Student: The target is a regulator of ribonuclease activity homolog from Cloacibacillus evryensis: MTHPKISPELIARAAALSTPELCDGMEPFRAMHYEIKPLVGDRVVGQAFTADLPMGSSKLAARMIDEAGAGDILVLAGRGDCRGSLWGDYKSLCASLKKIGGVVIDGALRDIAGCREIGLPVFARAVVCGAVKKSDYGALGVTVSCGGVSVRPGDLIAGDANGVVVLPYEEEELAKILDRAEKKKAAQEEKERKLLSAEI

The starting binder is a nanobody, numbered sequentially along its chain: QVQLQESGGGSVQAGGSLRLSCVASGSSLSKYDVDWYRQAPGKQRELVAGIFRGGITHYGDFVKGRFTISRDNAKNTVYLQMDSLKPEDTAVYYCAADPPPRIAGEFYYWGHGTQVTVSS

Backbone model:
């Protein structure tokens, strides 16, 4: 499955901003549910490769790892079901060897110690003990709802300790968001500089 | 951001050993997956070894237990211990730091390389 490619320059500009800074550039902002947090690592920035996994599927997750490009962020839409995990340390190892940029899960993770030893960033709602074992229901490379936010294949995913935001892959719109966010960041830095210089 | 400098290359006879170092400045290497690549004249660059930021290691098939990658985050350094060297190991060896977030391509920051020459 292919998606539109965002220029490396625009991705680098987004990567230089925190998720609150990116949100300040958006109207309205698109932030995932607050429970989706970094459980392994603390940073992702890359274009989404999406999976709709309402019942989980180890077969579709394996295909997703095979089909994703280097630097992609895997977006697993498990519809918030945390009764069993959608991801574990074996998948983290496979994804890391393929240079995948990280994983965002609307659902649960297991094997947290192994996942941390690998270090591939994983954002999810929870850590659980057991895996979901379901049939092959679901789809790859489709628009999904992840953390209550619509994510299209190729949308730019940015995550840090605050959570995950979703940016449009259309470069003109993305550039406007980044221009606004950078302007607000520069203004804030100037205010902080004045405060620290004791000019009050 | 991060700048990488390799050292420890040189000439050795077959069966010998070398230890390559990759020292980082400008950022903590603990945030990066670090790989060693090599490139011989007229050949494509190939993975030699990698170490994930969490410490797990992996190796190219041709290594066959002869090389060991390690990291020392306190010294901001990654090492490649190369034992039982063969003439076919002759190449320029590069370290590469793969930052989160990865932005287009496989690696964002490359060192300048160090020459390893193994004579019969």
């Amino acid at each position: 499955m292919t998606h539109p490619k965002i220029s490396p320059e625009l991705i680098a500009r987004a990567a230089a901003l925190s998720t609150p800074e990116l949100c300040d550039g958006m109207e309205p902002f698109r932030a995932m549910h607050y429970e989706i947090k970094p459980l392994v690592g603390d940073r992702v920035v890359g274009q989404a490769f999406t999976a709709d996994l309402p019942m989980g599927s180890s077969k579709l997750a394996a295909r997703m790892i095979d089909e994703a490009g280097a630097g992609d962020i895997l977006v697993l839409a498990g519809r918030g079901d945390c009764r069993g995990s959608l991801w574990g340390d074996y998948k983290s190892l496979c994804a890391s060897l393929k240079k995948i940029g990280g994983v965002v899960i609307d659902g649960a993770l297991r094997d947290i110690a192994g996942c941390r030893e690998i270090g591939l960033p994983v954002f999810a709602r929870a850590v659980v003990c057991g895996a979901v074992k379901k049939s092959d229901y679901g789809a790859l490379g489709v628009t999904v709802s992840c953390g209550g936010v619509s994510v299209r294949p190729g949308d730019l995913i940015a995550g840090d300790a605050n959570g995950v935001v979703v940016l449009p892959y259309e470069e003109e719109e993305l550039a406007k968001i980044l221009d606004r966010a950078e302007k607000k960041k520069a203004a804030q830095e100037e205010k902080e500089r004045k405060l620290l210089s004791a000019e009050i | 951001q991060v700048q990488l400098q390799e050292s420890g290359g040189g000439s050795v006879q077959a069966g010998g050993s070398l230890r390559l170092s990759c020292v980082a400045s400008g950022s903590s290497l603990s945030k990066y997956d670090v790989d060693w690549y090599r490139q011989a004249p007229g050949k494509q660059r190939e993975l030699v070894a990698g170490i994930f930021r969490g410490g797990i290691t992996h190796y190219g098939d041709f290594v066959k237990g002869r090389f060991t990658i390690s990291r020392d985050n306190a010294k901001n350094t990654v090492y490649l211990q190369m034992d039982s060297l063969k003439p076919e190991d002759t190449a320029v060896y590069y370290c590469a730091a793969d930052p989160p977030p990865r932005i287009a391509g496989e690696f964002y920051y490359w060192g300048h390389g160090t020459q390893v020459t193994v004579s019969s």

Where do they meet?

Tutor: The structures and binding changes here are computational predictions, not observations. The target offers a hydrophobic helical patch around Leu93, Leu97 and Ile118, another around Ile11, Ala15 and strand residue Val45, and a loop carrying Lys99. The binder's CDR2 loop covers the first patch, its CDR3 reaches the second, and its Asp35 in CDR1 forms a salt bridge with that lysine. Each step edits the best design so far, the template.

Student: What happens with Pro100Leu and Ala104Pro, both in CDR3?

Tutor: Pro100 has no steady partner, while Ala104 rests against target Pro8. The pair is predicted to be tolerated, with no real change, so the template stays. Leu100 finds no lasting contact, and Pro104 meets target Ile11 and Gly71. Both swaps could be neutral, or they could cancel.

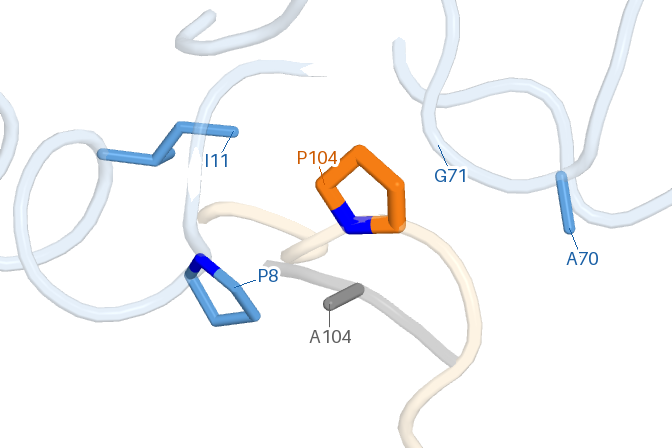
Ala104Pro near target Pro8, Ile11 and Gly71, with the old side chain gray, the new one orange and target residues blue. Each close-up shows one of several predicted models, with close polar atoms joined by dashes; the text counts only contacts that most of the models share.

Student: And Ile103Thr, in the same loop?

Tutor: Ile103 lies against target Ile11, Ala12 and Ala15. The swap brings a large predicted loss, and no reliable bound arrangement emerges. Threonine keeps the branching but is smaller and carries a hydroxyl, probably a poor match for this nonpolar surface.

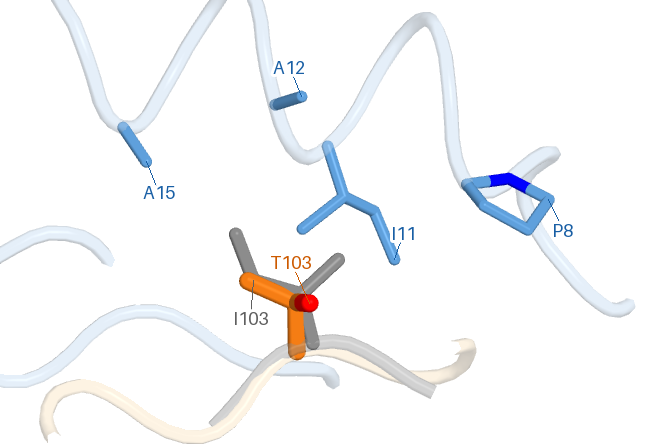
Ile103Thr beside target Ile11, Ala12 and Ala15.

Student: What about Asp98Thr, at the start of CDR3?

Tutor: Asp98 only grazes target Lys99. Replacing it is predicted to impair binding severely, leaving the binder's placement uncertain. Charges attract over a distance, so the carboxylate may matter more than that light contact suggests.

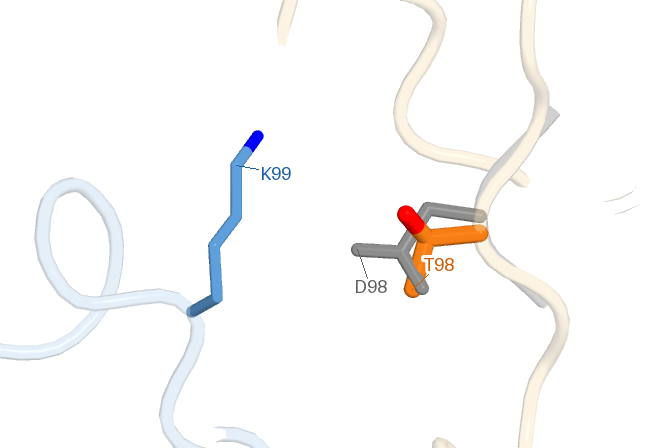
Asp98Thr and target Lys99.

Student: How does Phe52His fare in CDR2?

Tutor: Phe52 sits among target Leu93, Ser96, Leu97 and Ile118. Histidine is predicted to be very damaging, with no convincing complex. It keeps a ring, but its polar nitrogens are probably costly to bury among mostly aliphatic side chains.

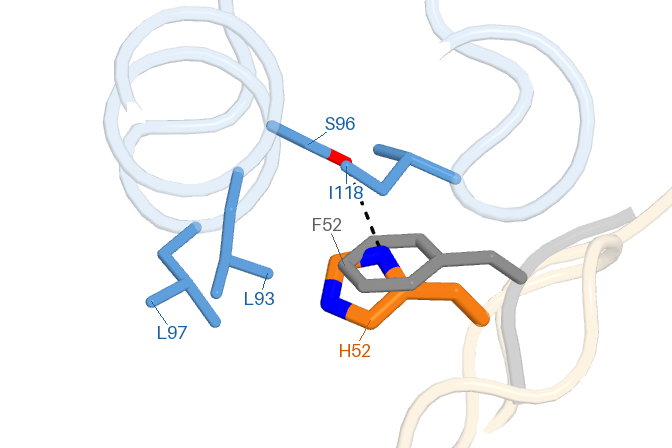
Phe52His among target Leu93, Ser96, Leu97 and Ile118.

Student: What does Ile103Pro do?

Tutor: It replaces the side chain touching target Ile11, Ala12 and Ala15, and the predicted loss is large. There is no dependable structure to inspect, but proline reaches less far and restricts the backbone, either of which could spoil the loop's fit.

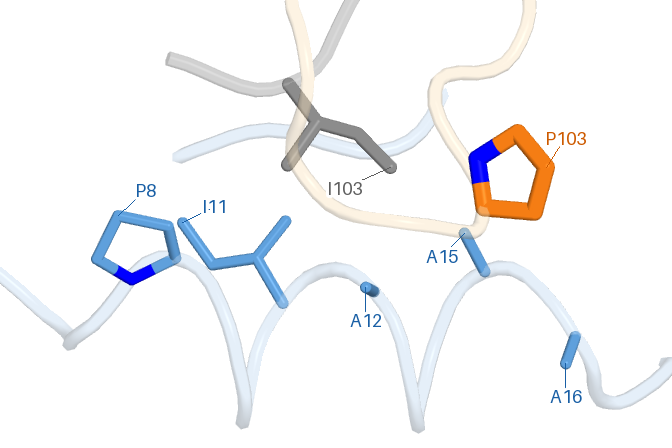
Ile103Pro laid onto the template's pose, near target Ile11, Ala12 and Ala15.

Student: Suppose His58Asn comes together with Asp98Thr?

Tutor: His58 in CDR2 leans on target Leu97, and Asp98 brushes target Lys99. This step is predicted to be highly damaging, and the binder cannot be placed with confidence. Asp98Thr alone already does that, so we learn only that Asn58 fails to rescue it.

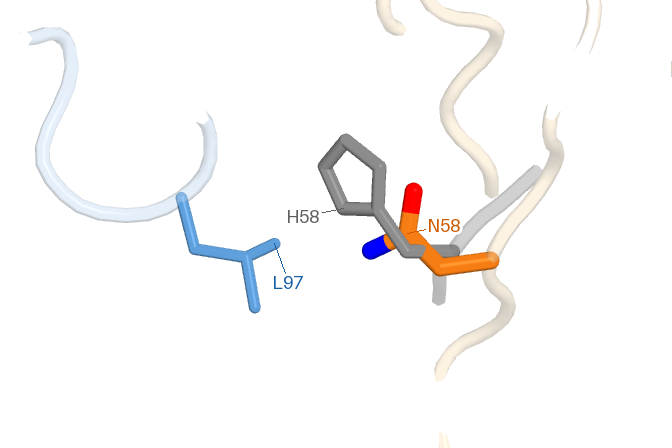
His58Asn next to target Leu97.

Student: And His58Met with Pro101Val?

Tutor: His58 contacts target Leu97, while Pro101 in CDR3 meets target Arg43 and Val45. Together the swaps are predicted to impair binding greatly, and no trustworthy complex results. Losing proline might loosen CDR3, or methionine might fit badly, but their effects cannot be separated.

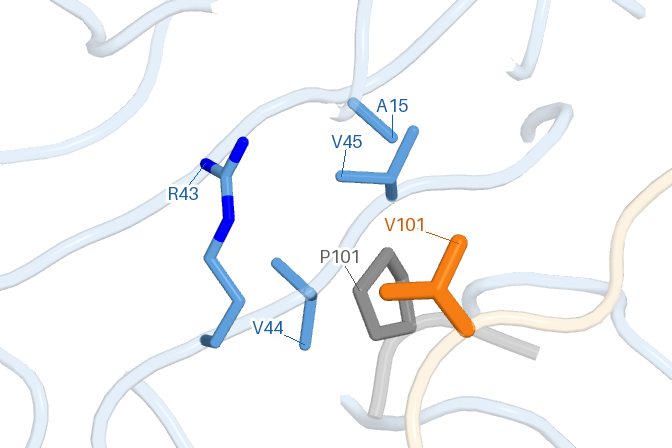
Pro101Val near target Ala15, Arg43 and Val45.

Student: What about Pro100Leu by itself?

Tutor: Pro100 has no stable contact with the target. Leucine is predicted to improve binding, and this design becomes the template. Leu100 reaches target Gly119, and binder Arg102 gains a hydrogen bond to target Ser96, although binder Arg53, Ile103 and Ala104 lose their respective contacts with target Gly119, Ile11 and Pro8. Leucine plausibly covers the backbone that glycine leaves exposed and lets the loop resettle. In hindsight, Ala104Pro seems to offset this benefit in the first step.

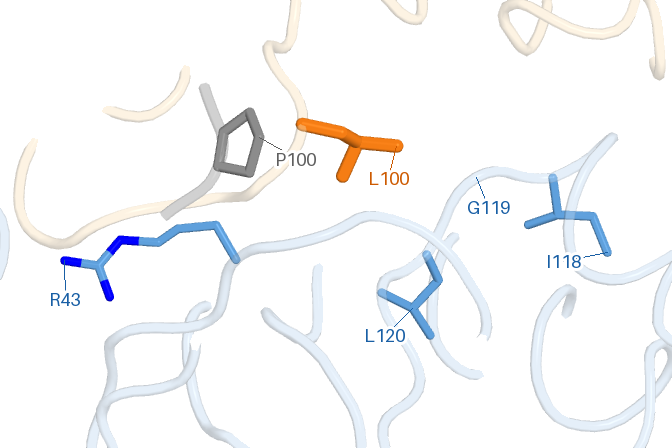
Pro100Leu with target Arg43, Ile118, Gly119 and Leu120.

Student: On that template, what does Ile103Phe do?

Tutor: Ile103 now touches target Ala15 and Val45. Phenylalanine gives a large predicted loss. The ring meets target Ile11, Ala12 and Ala15, but the newly gained contacts of binder Leu100 and Arg102 disappear. Its bulk probably displaces the loop, so being hydrophobic appears insufficient here.

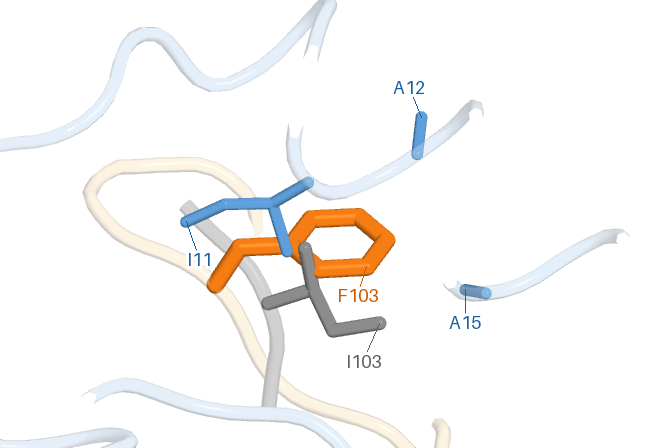
Ile103Phe by target Ile11, Ala12 and Ala15, with the old binder laid onto the new pose.

Student: How about Asp35Arg plus Ile103Asn?

Tutor: Asp35 pairs with target Lys99, and Ile103 lies on target Ala15 and Val45. The combination is predicted to be severely damaging, with no credible bound structure. One swap puts a positive charge by the lysine and the other an amide on a hydrophobic patch, so either could be responsible.

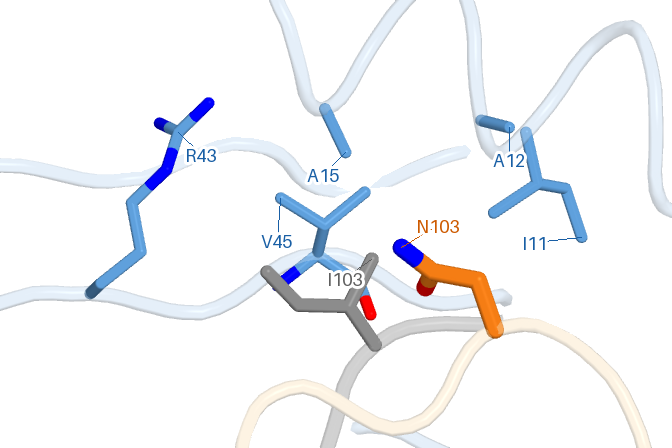
Ile103Asn near target Ile11, Ala15 and Val45.

Student: What comes of Asp98Ser?

Tutor: In this template, Asp98 forms a salt bridge with target Lys99. Serine is predicted to impair binding. It hardly reaches the lysine, and binder Leu100 and Arg102 let go of target Gly119 and Ser96. New contacts from binder Pro101, Ile103 and Tyr108 do not make up the difference. With threonine also unfavorable, the missing negative charge is the likely cause.

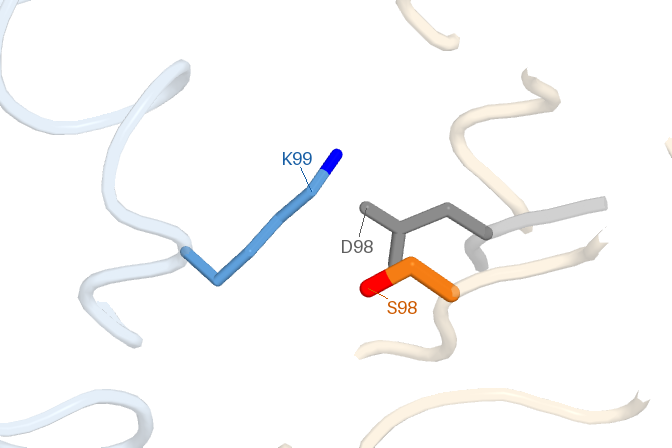
Asp98Ser and target Lys99.

Student: Back in CDR2, what about Phe52Leu?

Tutor: The ring still contacts target Leu93, Ser96, Leu97 and Ile118. This swap is a predicted gain and joins the template. Leu52 keeps only target Ile118, while binder Arg102 adds a hydrogen bond to the backbone of target Ser96. Leucine's own contacts don't explain the gain. Perhaps a smaller side chain that, unlike histidine, stays nonpolar lets the binder seat better.

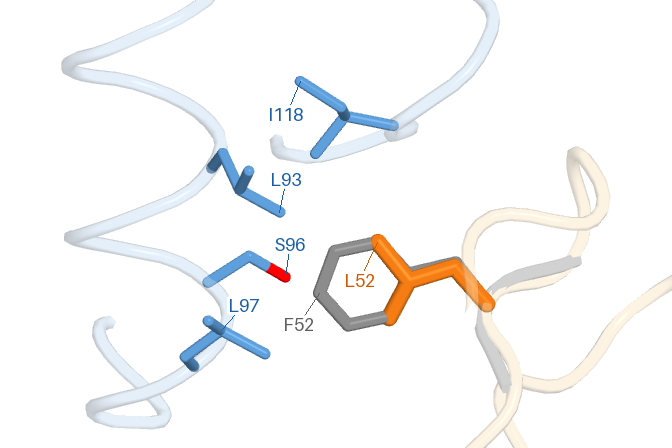
Phe52Leu among target Leu93, Ser96, Leu97 and Ile118.

Student: And Gly54Ile together with Ala104Ser?

Tutor: Gly54 in CDR2 makes a backbone-to-backbone hydrogen bond with target Glu117, and Ala104 now rests on target Ile11. The pair is predicted to be advantageous, so both swaps enter the template. Ile54 lies against target Glu117, while Ser104 only skims target Ile11, Val45 and Gly71. Binder Leu52 picks up target Leu97, though Ile103 loses target Ala15 and Tyr108 loses a hydrogen bond to target Lys99. Added packing at position 54 may help, but neither swap can take the credit alone.

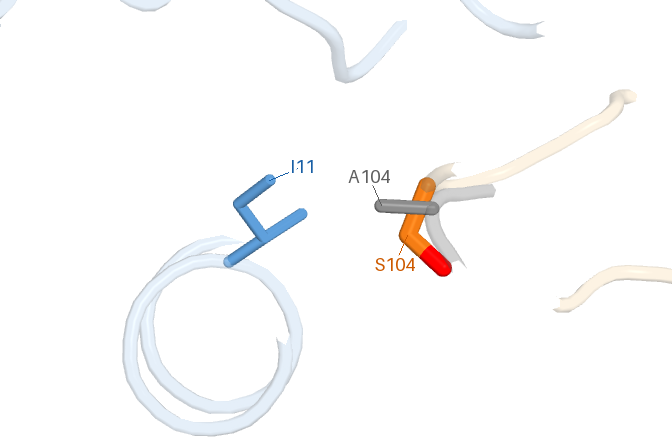
Ala104Ser beside target Ile11.

Student: What if the next swap is Ser104Leu?

Tutor: Ser104 has just those glancing contacts with target Ile11, Val45 and Gly71. Leucine is predicted to impair binding sharply. It does touch target Ile11, but binder Phe107 shifts from target Lys99 to Ala70. Making room for a large side chain may push the neighboring part of CDR3 out of place.

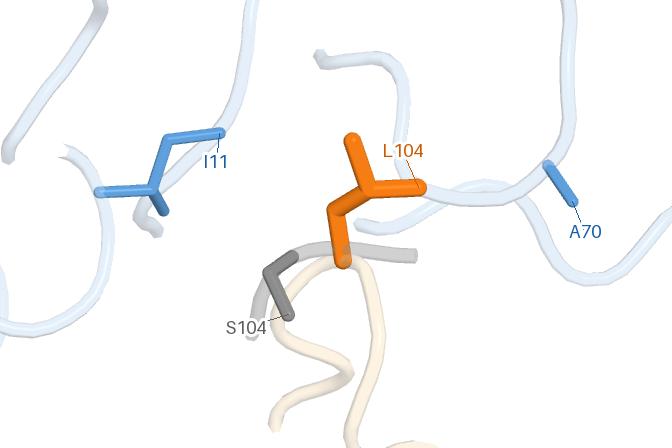
Ser104Leu with target Ile11 and Ala70.

Student: How does Ile54His compare?

Tutor: Ile54 sits against target Glu117. Histidine is predicted to leave binding essentially unchanged, and the template keeps isoleucine. His54 touches the same glutamate, which suggests that this position accepts quite different side chains.

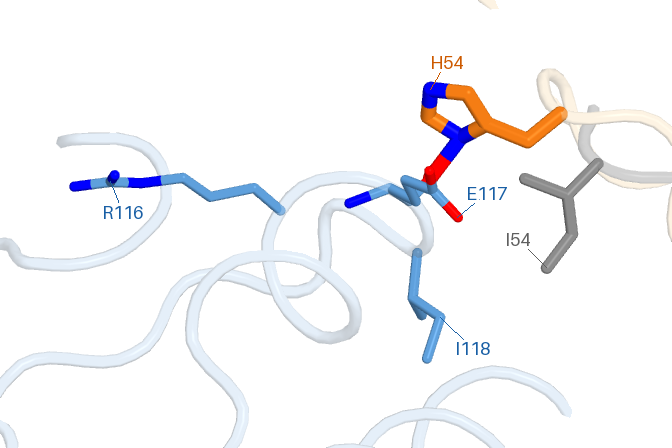
Ile54His near target Arg116, Glu117 and Ile118.

Student: What about Arg53Gly, next door?

Tutor: Arg53 makes only faint contact with target Glu117 and Ile118. The predicted loss is large. Gly53 has no steady partner, and binder Ile56 slides from target Leu93 to Ile118. Farther off, binder Asp98 loses its salt bridge and Leu100 leaves target Gly119. Arginine may brace the binding loops, or glycine may make CDR2 too flexible.

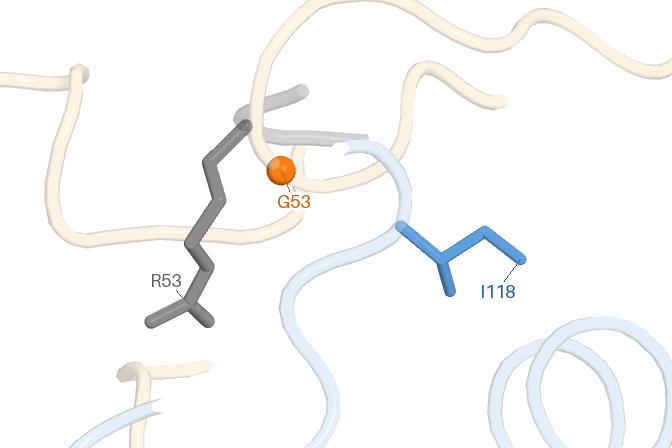
Arg53Gly by target Ile118, with the old binder laid onto the new pose.

Student: And Phe107Leu, in CDR3?

Tutor: Phe107 lies against target Lys99. The swap is predicted to be strongly damaging, and Leu107 holds no lasting target contact. A broad aromatic face can cover lysine's long side chain, which leucine probably cannot reach from here.

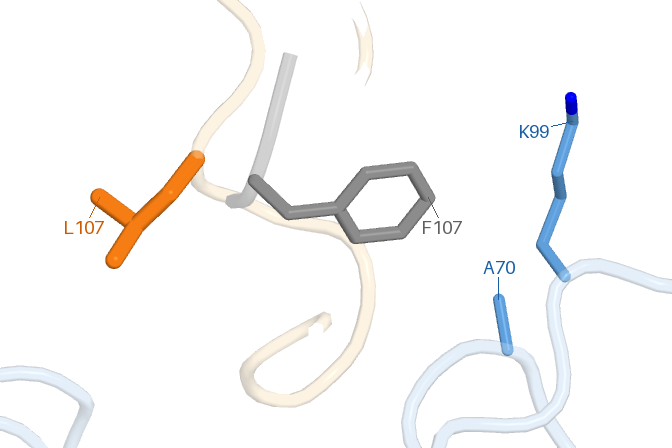
Phe107Leu with target Ala70 and Lys99.

Student: Which design comes out best overall?

Tutor: The one carrying Phe52Leu, Gly54Ile, Pro100Leu and Ala104Ser: QVQLQESGGGSVQAGGSLRLSCVASGSSLSKYDVDWYRQAPGKQRELVAGILRIGITHYGDFVKGRFTISRDNAKNTVYLQMDSLKPEDTAVYYCAADPLPRISGEFYYWGHGTQVTVSS

It shows a large predicted gain over the start, and its interface is modelled with confidence.

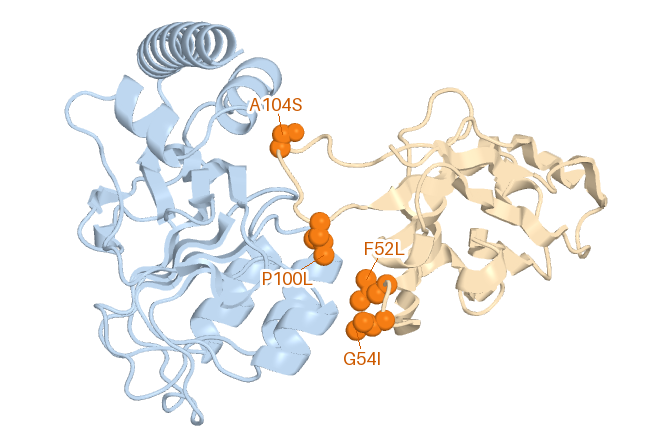
The whole final complex, with the target pale blue, the binder pale orange and side chains that differ from the start as orange spheres.

Student: So what does this target want from a binder?

Tutor: The predictions favor surrounding target Lys99, with salt bridges from binder Asp35 and Asp98 and the ring of Phe107 alongside. Single swaps support Asp98 and Phe107, while the case for Asp35 is less direct. Binder Arg102, never varied, also lies against that lysine despite their like charges, and forms hydrogen bonds with target Ser96 and the backbone of target Ile100.

Around this center they favor medium-sized aliphatic side chains: binder Leu52 on target Leu97, Leu100 on target Gly119 and Ile103 on target Val45. Binder Ile56, His58 and Pro101 add contacts with target Leu93, Leu97 and Arg43, respectively. Binder position 54 takes isoleucine or histidine, 104 seems best kept small, and Arg53 is worth keeping despite its light contact.

They disfavor removing the binder's charge at 98, a polar ring at 52, glycine at 53, leucine at 104 or 107, and a polar residue, proline or bulky ring at 103.